A binder to this site on a DUF1801 domain-containing protein from Verrucomicrobiaceae has to deal with a chemically mixed surface. Aromatic rings, methionine and proline lie along strands and loops, with lysines and arginines nearby, so covering the greasy parts also means accommodating charged and hydrogen-bonding groups. All structures here are predictions, and the changes in binding are a model's assessment of those interfaces, with nothing measured.

The target sequence is: MNKQPAPETMDEYLAQLSPGIREILETVRLIVKEEIPEATETIGYQMPAFKVERIFFYFAAFKKHLGIYPPVNGDDSLLKDLAPYLGPKNNLKFPFSQPIPYELIRRVVRTLAKQYAKR

The starting binder, an 84-residue minibinder, is: QEILFEEYSEEEREEVVKALKARIEKVFKELGSDLDADENLEEILDLFEHYMSFGMSTEEAMDSVVEFMKILVEDMKEQEELLQ

This is the structural model for those sequences.
């Protein structure tokens, strides 16, 4: 794979992904737009992201998983359901080798937007 | 695409890991975080590979990992304060 410049837009980022991985991240993109219609797409710290007043949701394809940031905090019910996808410090990893739990990710989007999207 | 970090020699990989851990430990300490770089090493290296995939130099990718981790820790601490 030839090196590519860091993407400046979400479209540029997603265009770099293989078709199967792109479909997954495009689905997450759609979920955020559905849940938080006022959110805008951006790139923050070279990571694709969504913003209202602040960036509240970062997501990216890694080699073997979809990563979502920041970690969920303060929502015990959601954290219990996220348990299969939490690393040692509650970092969110969704393996591509398994079906992606889109409805669980929708709950993550709502929670992160509530916590971070406004001042 | 081959994983650029896996193309490093064993010695080069060890130096990157050592340098990243030291820099991240410093960030966690400066921000008053109880996070530990060893416990987060897998995430740190995932982020490093993310930035390397854009053709960044080793130093640029390390700088980017440090900066992103700093922002995440700052956001998490701010959120904890708001929940109290």

It meets the target mainly through its second and third helices. Each variant is made from the best design so far and compared with it.

The first variant combines I3L in the N-terminal loop, E43M in helix 2 and L83N in helix 3, and ranks about the same. Binder E43 hydrogen-bonds to target Y69 and N91, whereas methionine only rests against Y69. Position 3 has no lasting contact either way, and L83 merely grazes the target. Binder D46 also trades its salt bridge with target K93 for a hydrogen bond to H65. None of the replacements is kept.

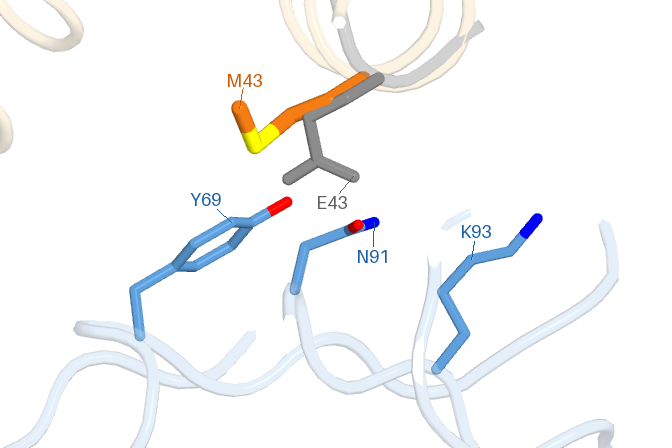
E43M beside target Y69, N91 and K93, with the old side chain gray, the new one orange and target residues blue. These views use one predicted model apiece and draw its polar contacts as dashes; the description keeps to bonds found in a majority of the models.

L35D, in the loop before helix 2, ranks higher and is carried forward. The leucine lies against target K89, and the aspartate forms a salt bridge with it. A carboxylate is probably the better partner for this loop lysine, enough to outweigh the hydrogen bond lost between binder E43 and target N91.

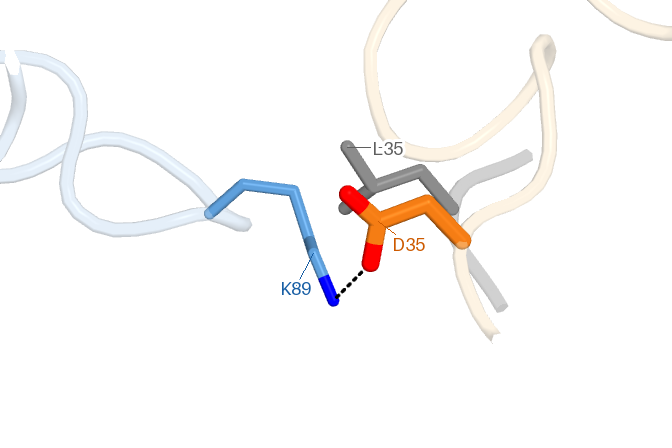
L35D with target K89.

M76S, in helix 3, ranks far lower. The methionine sits against target P71, and with serine the model cannot place the binder reliably. Losing that nonpolar contact may contribute, but there is no dependable structure to check.

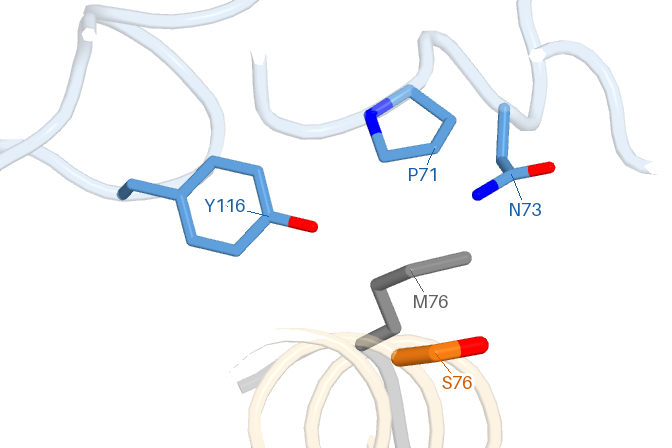
M76S near target P71, N73 and Y116.

Lengthening an acid in helix 2 with D46E gives a lower rank. Both side chains touch target F62 and pair with K93, but only the aspartate hydrogen-bonds to H65. Even though binder E43 now also reaches K93, the shorter acid seems to fit this spot better.

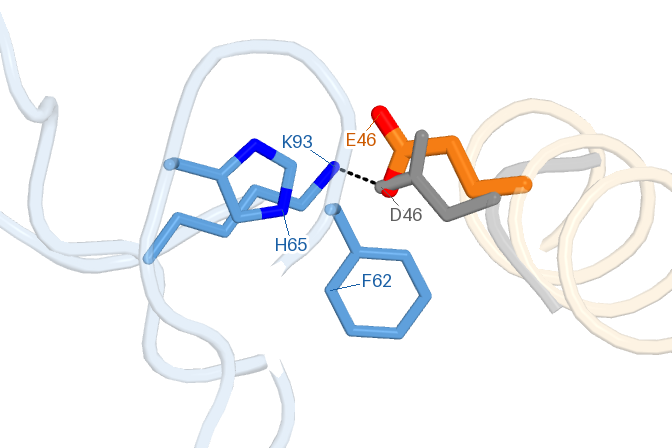
D46E among target F62, H65 and K93.

With S53D, late in helix 2, the design ranks far lower. The serine only brushes target Q4, and the aspartate variant has no trustworthy docked arrangement. So faint an original contact does not explain the drop.

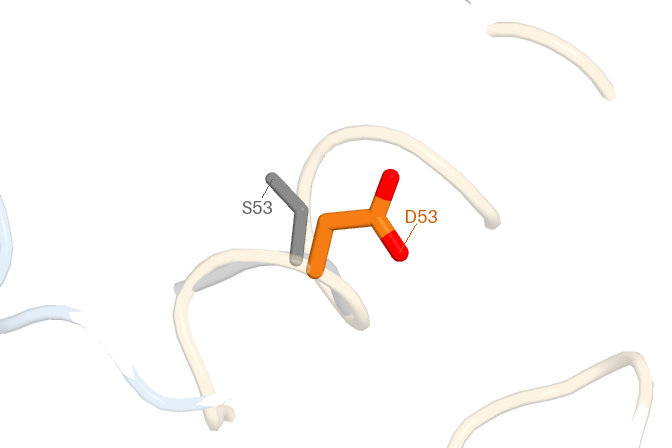
S53D, with no target residue near enough to draw.

Next door, F54I ranks lower. The phenylalanine spreads over target A6, P7, Y13 and Q46, while isoleucine reaches only P7. The short, branched side chain may be a poor shape for this patch.

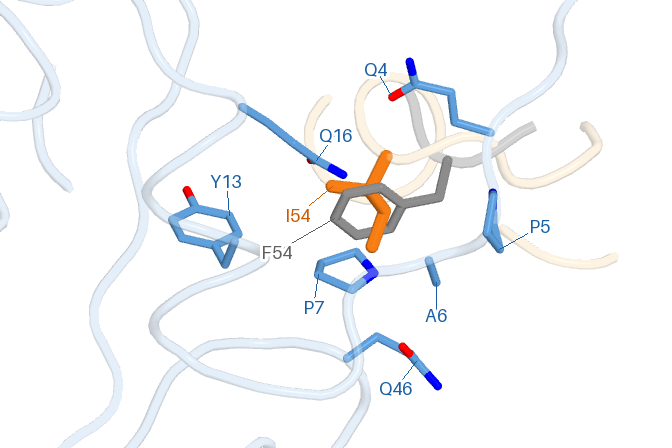
F54I near target A6, P7, Y13 and Q46.

Putting a ring into helix 3 with M76F also lowers the rank. The contact moves from target P71 to N73, which binder L83 now touches as well. A polar asparagine presumably offers little to a large hydrophobic group.

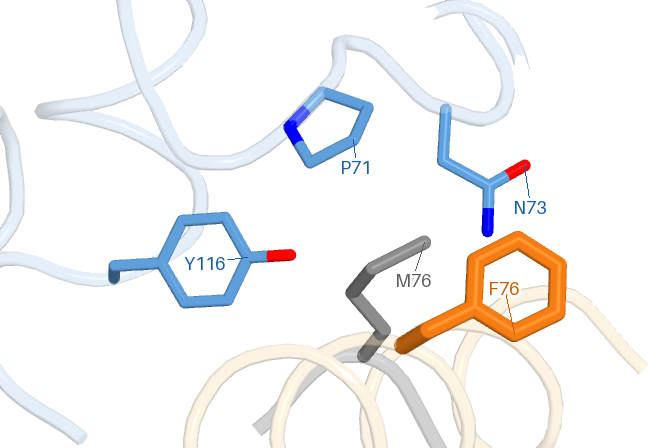
M76F near target P71, N73 and Y116.

Q1R, at the binder's N-terminus, leaves the rank essentially unchanged and is not kept. The glutamine has no persistent partner and the arginine just skims target M1, as one might expect of a loose chain end.

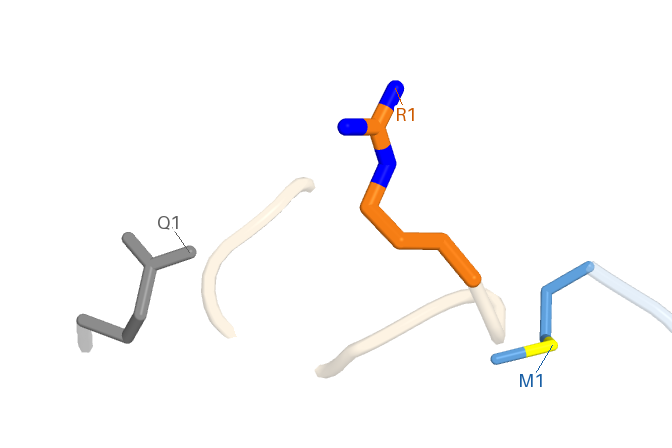
Q1R near target M1, with the old binder superposed on the new pose.

F68M, in helix 3, ranks far lower. The phenylalanine nestles among target Y45, M47, Y58 and Y69, and with methionine no reliable complex emerges. This largely aromatic cluster appears to need a broad, rigid ring that a flexible chain cannot imitate.

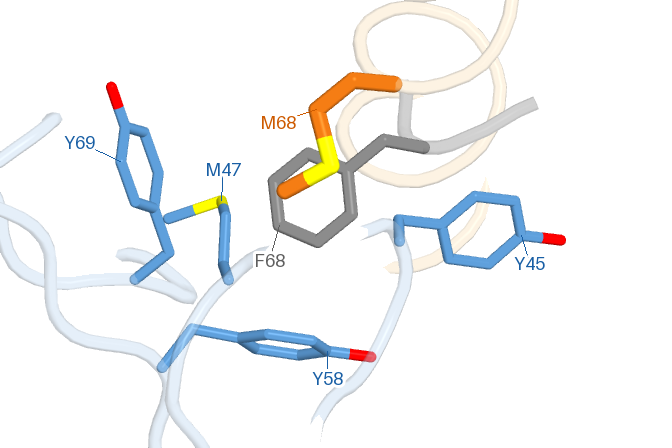
F68M among target Y45, M47, Y58 and Y69.

M76E ranks higher and joins the best design so far. The glutamate gives up the contact with target P71 and finds no consistent partner in this structure, while binder Q79 gains a hydrogen bond to the backbone of target Q115. Losing P71 therefore cannot by itself account for the serine and phenylalanine results. Attraction to the target's basic residues could favor glutamate, though these contacts do not establish that.

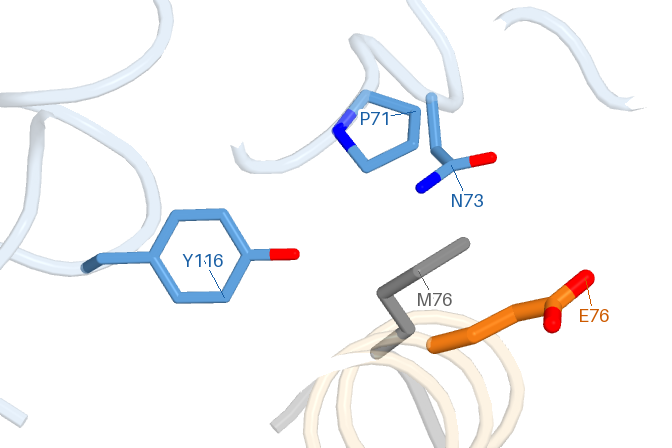
M76E near target P71, N73 and Y116.

The pair H50Y in helix 2 and D75L in helix 3 ranks higher, and both are retained. Tyrosine preserves the histidine's hydrogen bond to the backbone of target Q46 and its contact with F62, and also lies against Y13, Q46, M47 and A60. Leucine gives up the aspartate's salt bridge to target R54, but adds P70 to the existing contact with Y116. Each covers more nonpolar surface, a plausible source of the gain, although their contributions cannot be separated.

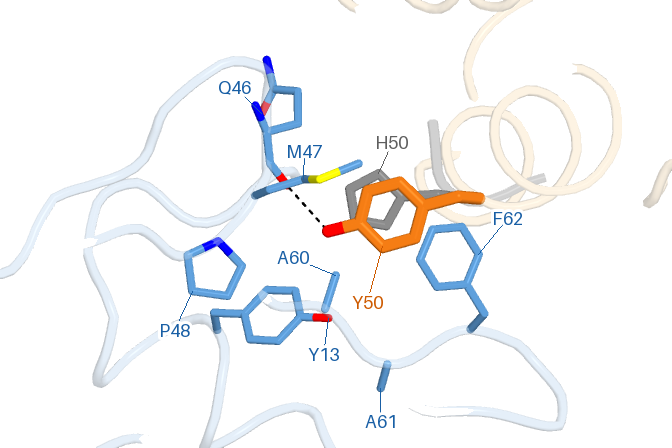
H50Y among target Y13, Q46, M47, A60 and F62.

Together, E6Q in the N-terminal loop and F68Y and L82A in helix 3 rank far lower. Glutamine loses a salt bridge to target K63, and alanine loses the contact with R119. Tyrosine stays against target M47, Y58 and Y69 but no longer meets Y45. Its hydroxyl may sit badly in that cluster, yet any of the three replacements could be responsible.

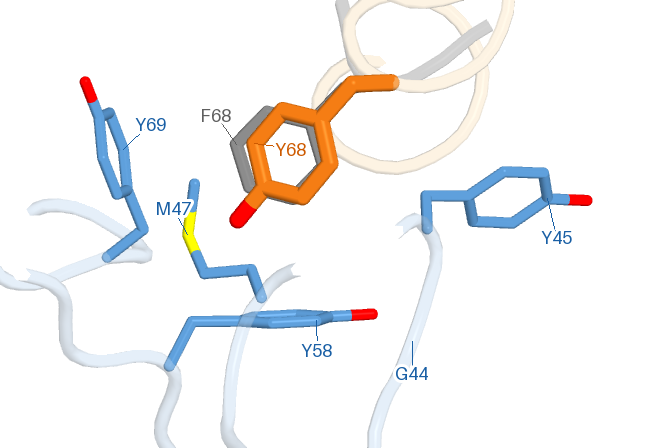
F68Y among target Y45, M47, Y58 and Y69.

A variant carrying Q1T, Y51V in helix 2 and F68N likewise ranks far lower. Position 1 remains free. Binder Y51 hydrogen-bonds to the backbone of target Y45 and leans on Y45 and Q46, which valine hardly reaches. Asparagine at 68 makes its own hydrogen bond to that backbone but abandons the hydrophobic cluster. New polar contacts elsewhere seem unable to make up for two missing rings, though neither loss is isolated here.

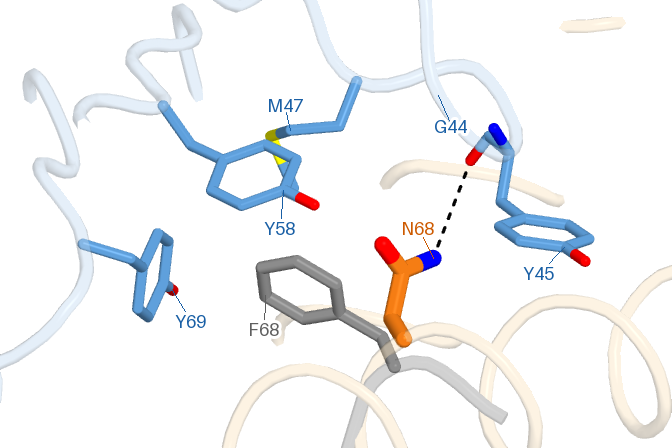
F68N among target Y45, M47, Y58 and Y69.

Combining Q1S, F28Y in helix 1 and F54M gives a higher rank, and all three go forward. Positions 1 and 28 stay clear of the target. Methionine keeps only the phenylalanine's contact with target P7, just as isoleucine did, so coverage at 54 does not by itself predict the outcome. Elsewhere, binder Y50 now hydrogen-bonds to target Y13 and binder N40 to target N91, while binder E39 loses its salt bridge to K89. The new hydrogen bonds may help, but no single replacement can be credited.

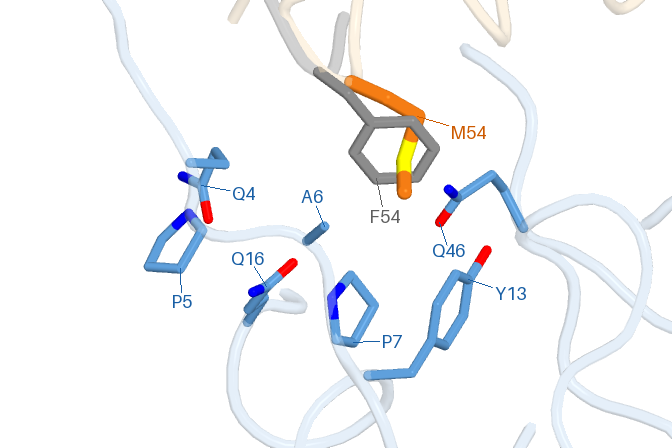
F54M near target A6, P7, Y13 and Q46.

Tried on this updated background, S53D ranks about the same and is left out. Neither serine nor aspartate holds a target contact. The earlier drop thus seems to reflect that particular design or an uncertain prediction more than any general intolerance of charge here.

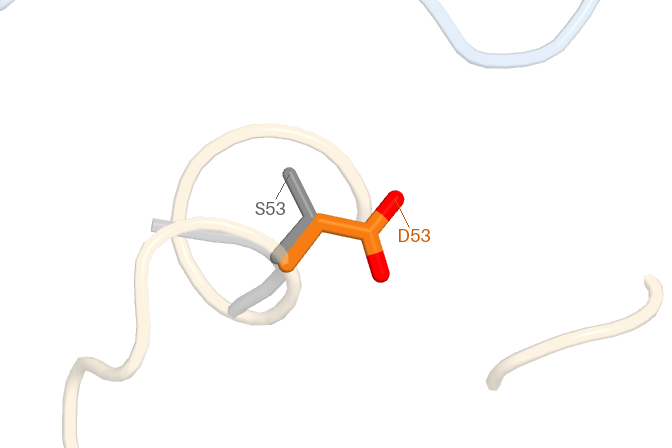
S53D, with no target residue close enough to show.

S53D together with I71T in helix 3 makes no real difference to the rank, and neither is adopted. The aspartate only edges up to target K63. Threonine keeps the isoleucine's contact with target Y45 and adds a hydrogen bond to it, perhaps an even trade for the smaller nonpolar surface.

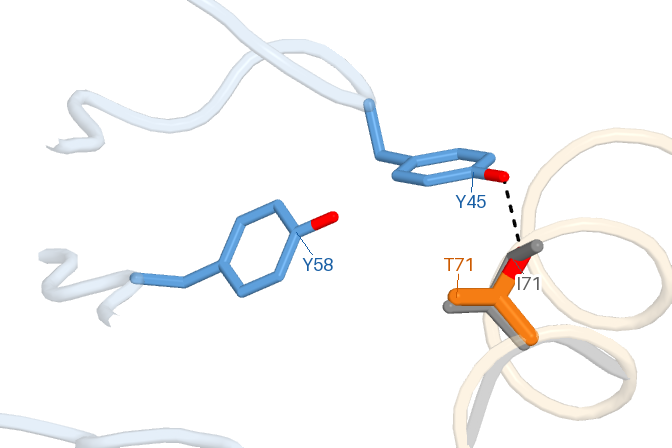
I71T near target Y45 and Y58.

E2N in the N-terminal loop, with S64K in helix 3, ranks level with the best design so far, which stands. Position 2 stays unengaged, while lysine reaches target Y45, where serine had no regular contact. Binder L47 gains a contact with target Y69 and binder L82 loses R119, so small gains and losses may cancel.

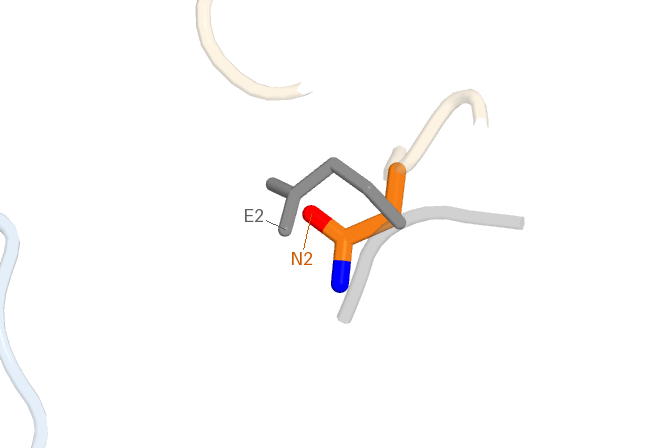
E2N, with no target residue near enough to draw.

The best design overall carries Q1S, F28Y, L35D, H50Y, F54M, D75L and M76E. It ranks far higher than the start, and its interface is predicted with confidence. In this structure binder E76 forms a salt bridge with target K89, which supports an electrostatic reading of that replacement.

The final sequence is: SEILFEEYSEEEREEVVKALKARIEKVYKELGSDDDADENLEEILDLFEYYMSMGMSTEEAMDSVVEFMKILVELEKEQEELLQ

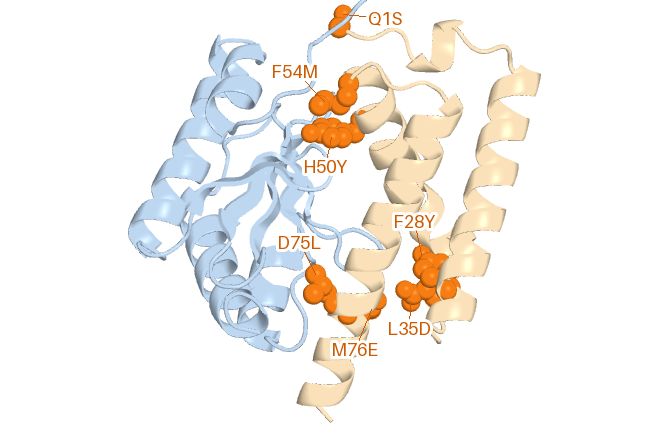
The final complex, with the target pale blue, the binder pale orange and side chains that differ from the start as orange spheres.

The predictions favor an aromatic center with well-placed acids around it. Binder F68 fills the cluster of target Y45, M47, Y58 and Y69, and every variant that replaces it ranks far lower. Tyrosines at binder positions 50 and 51 combine ring contacts with hydrogen bonds to the target backbone at Q46 and Y45, and leucine at 75 covers target P70 and Y116, though these three were changed only alongside other positions. Acids at binder positions 35 and 76 suit target K89, and aspartate is preferred to glutamate at 46, beside target H65 and K93. The replacements to avoid are those that remove or alter the ring at 68, put serine or phenylalanine at 76, or put isoleucine at 54, where methionine is acceptable in the combination tested. Changes at the binder's first few residues show no benefit of their own in predicted binding.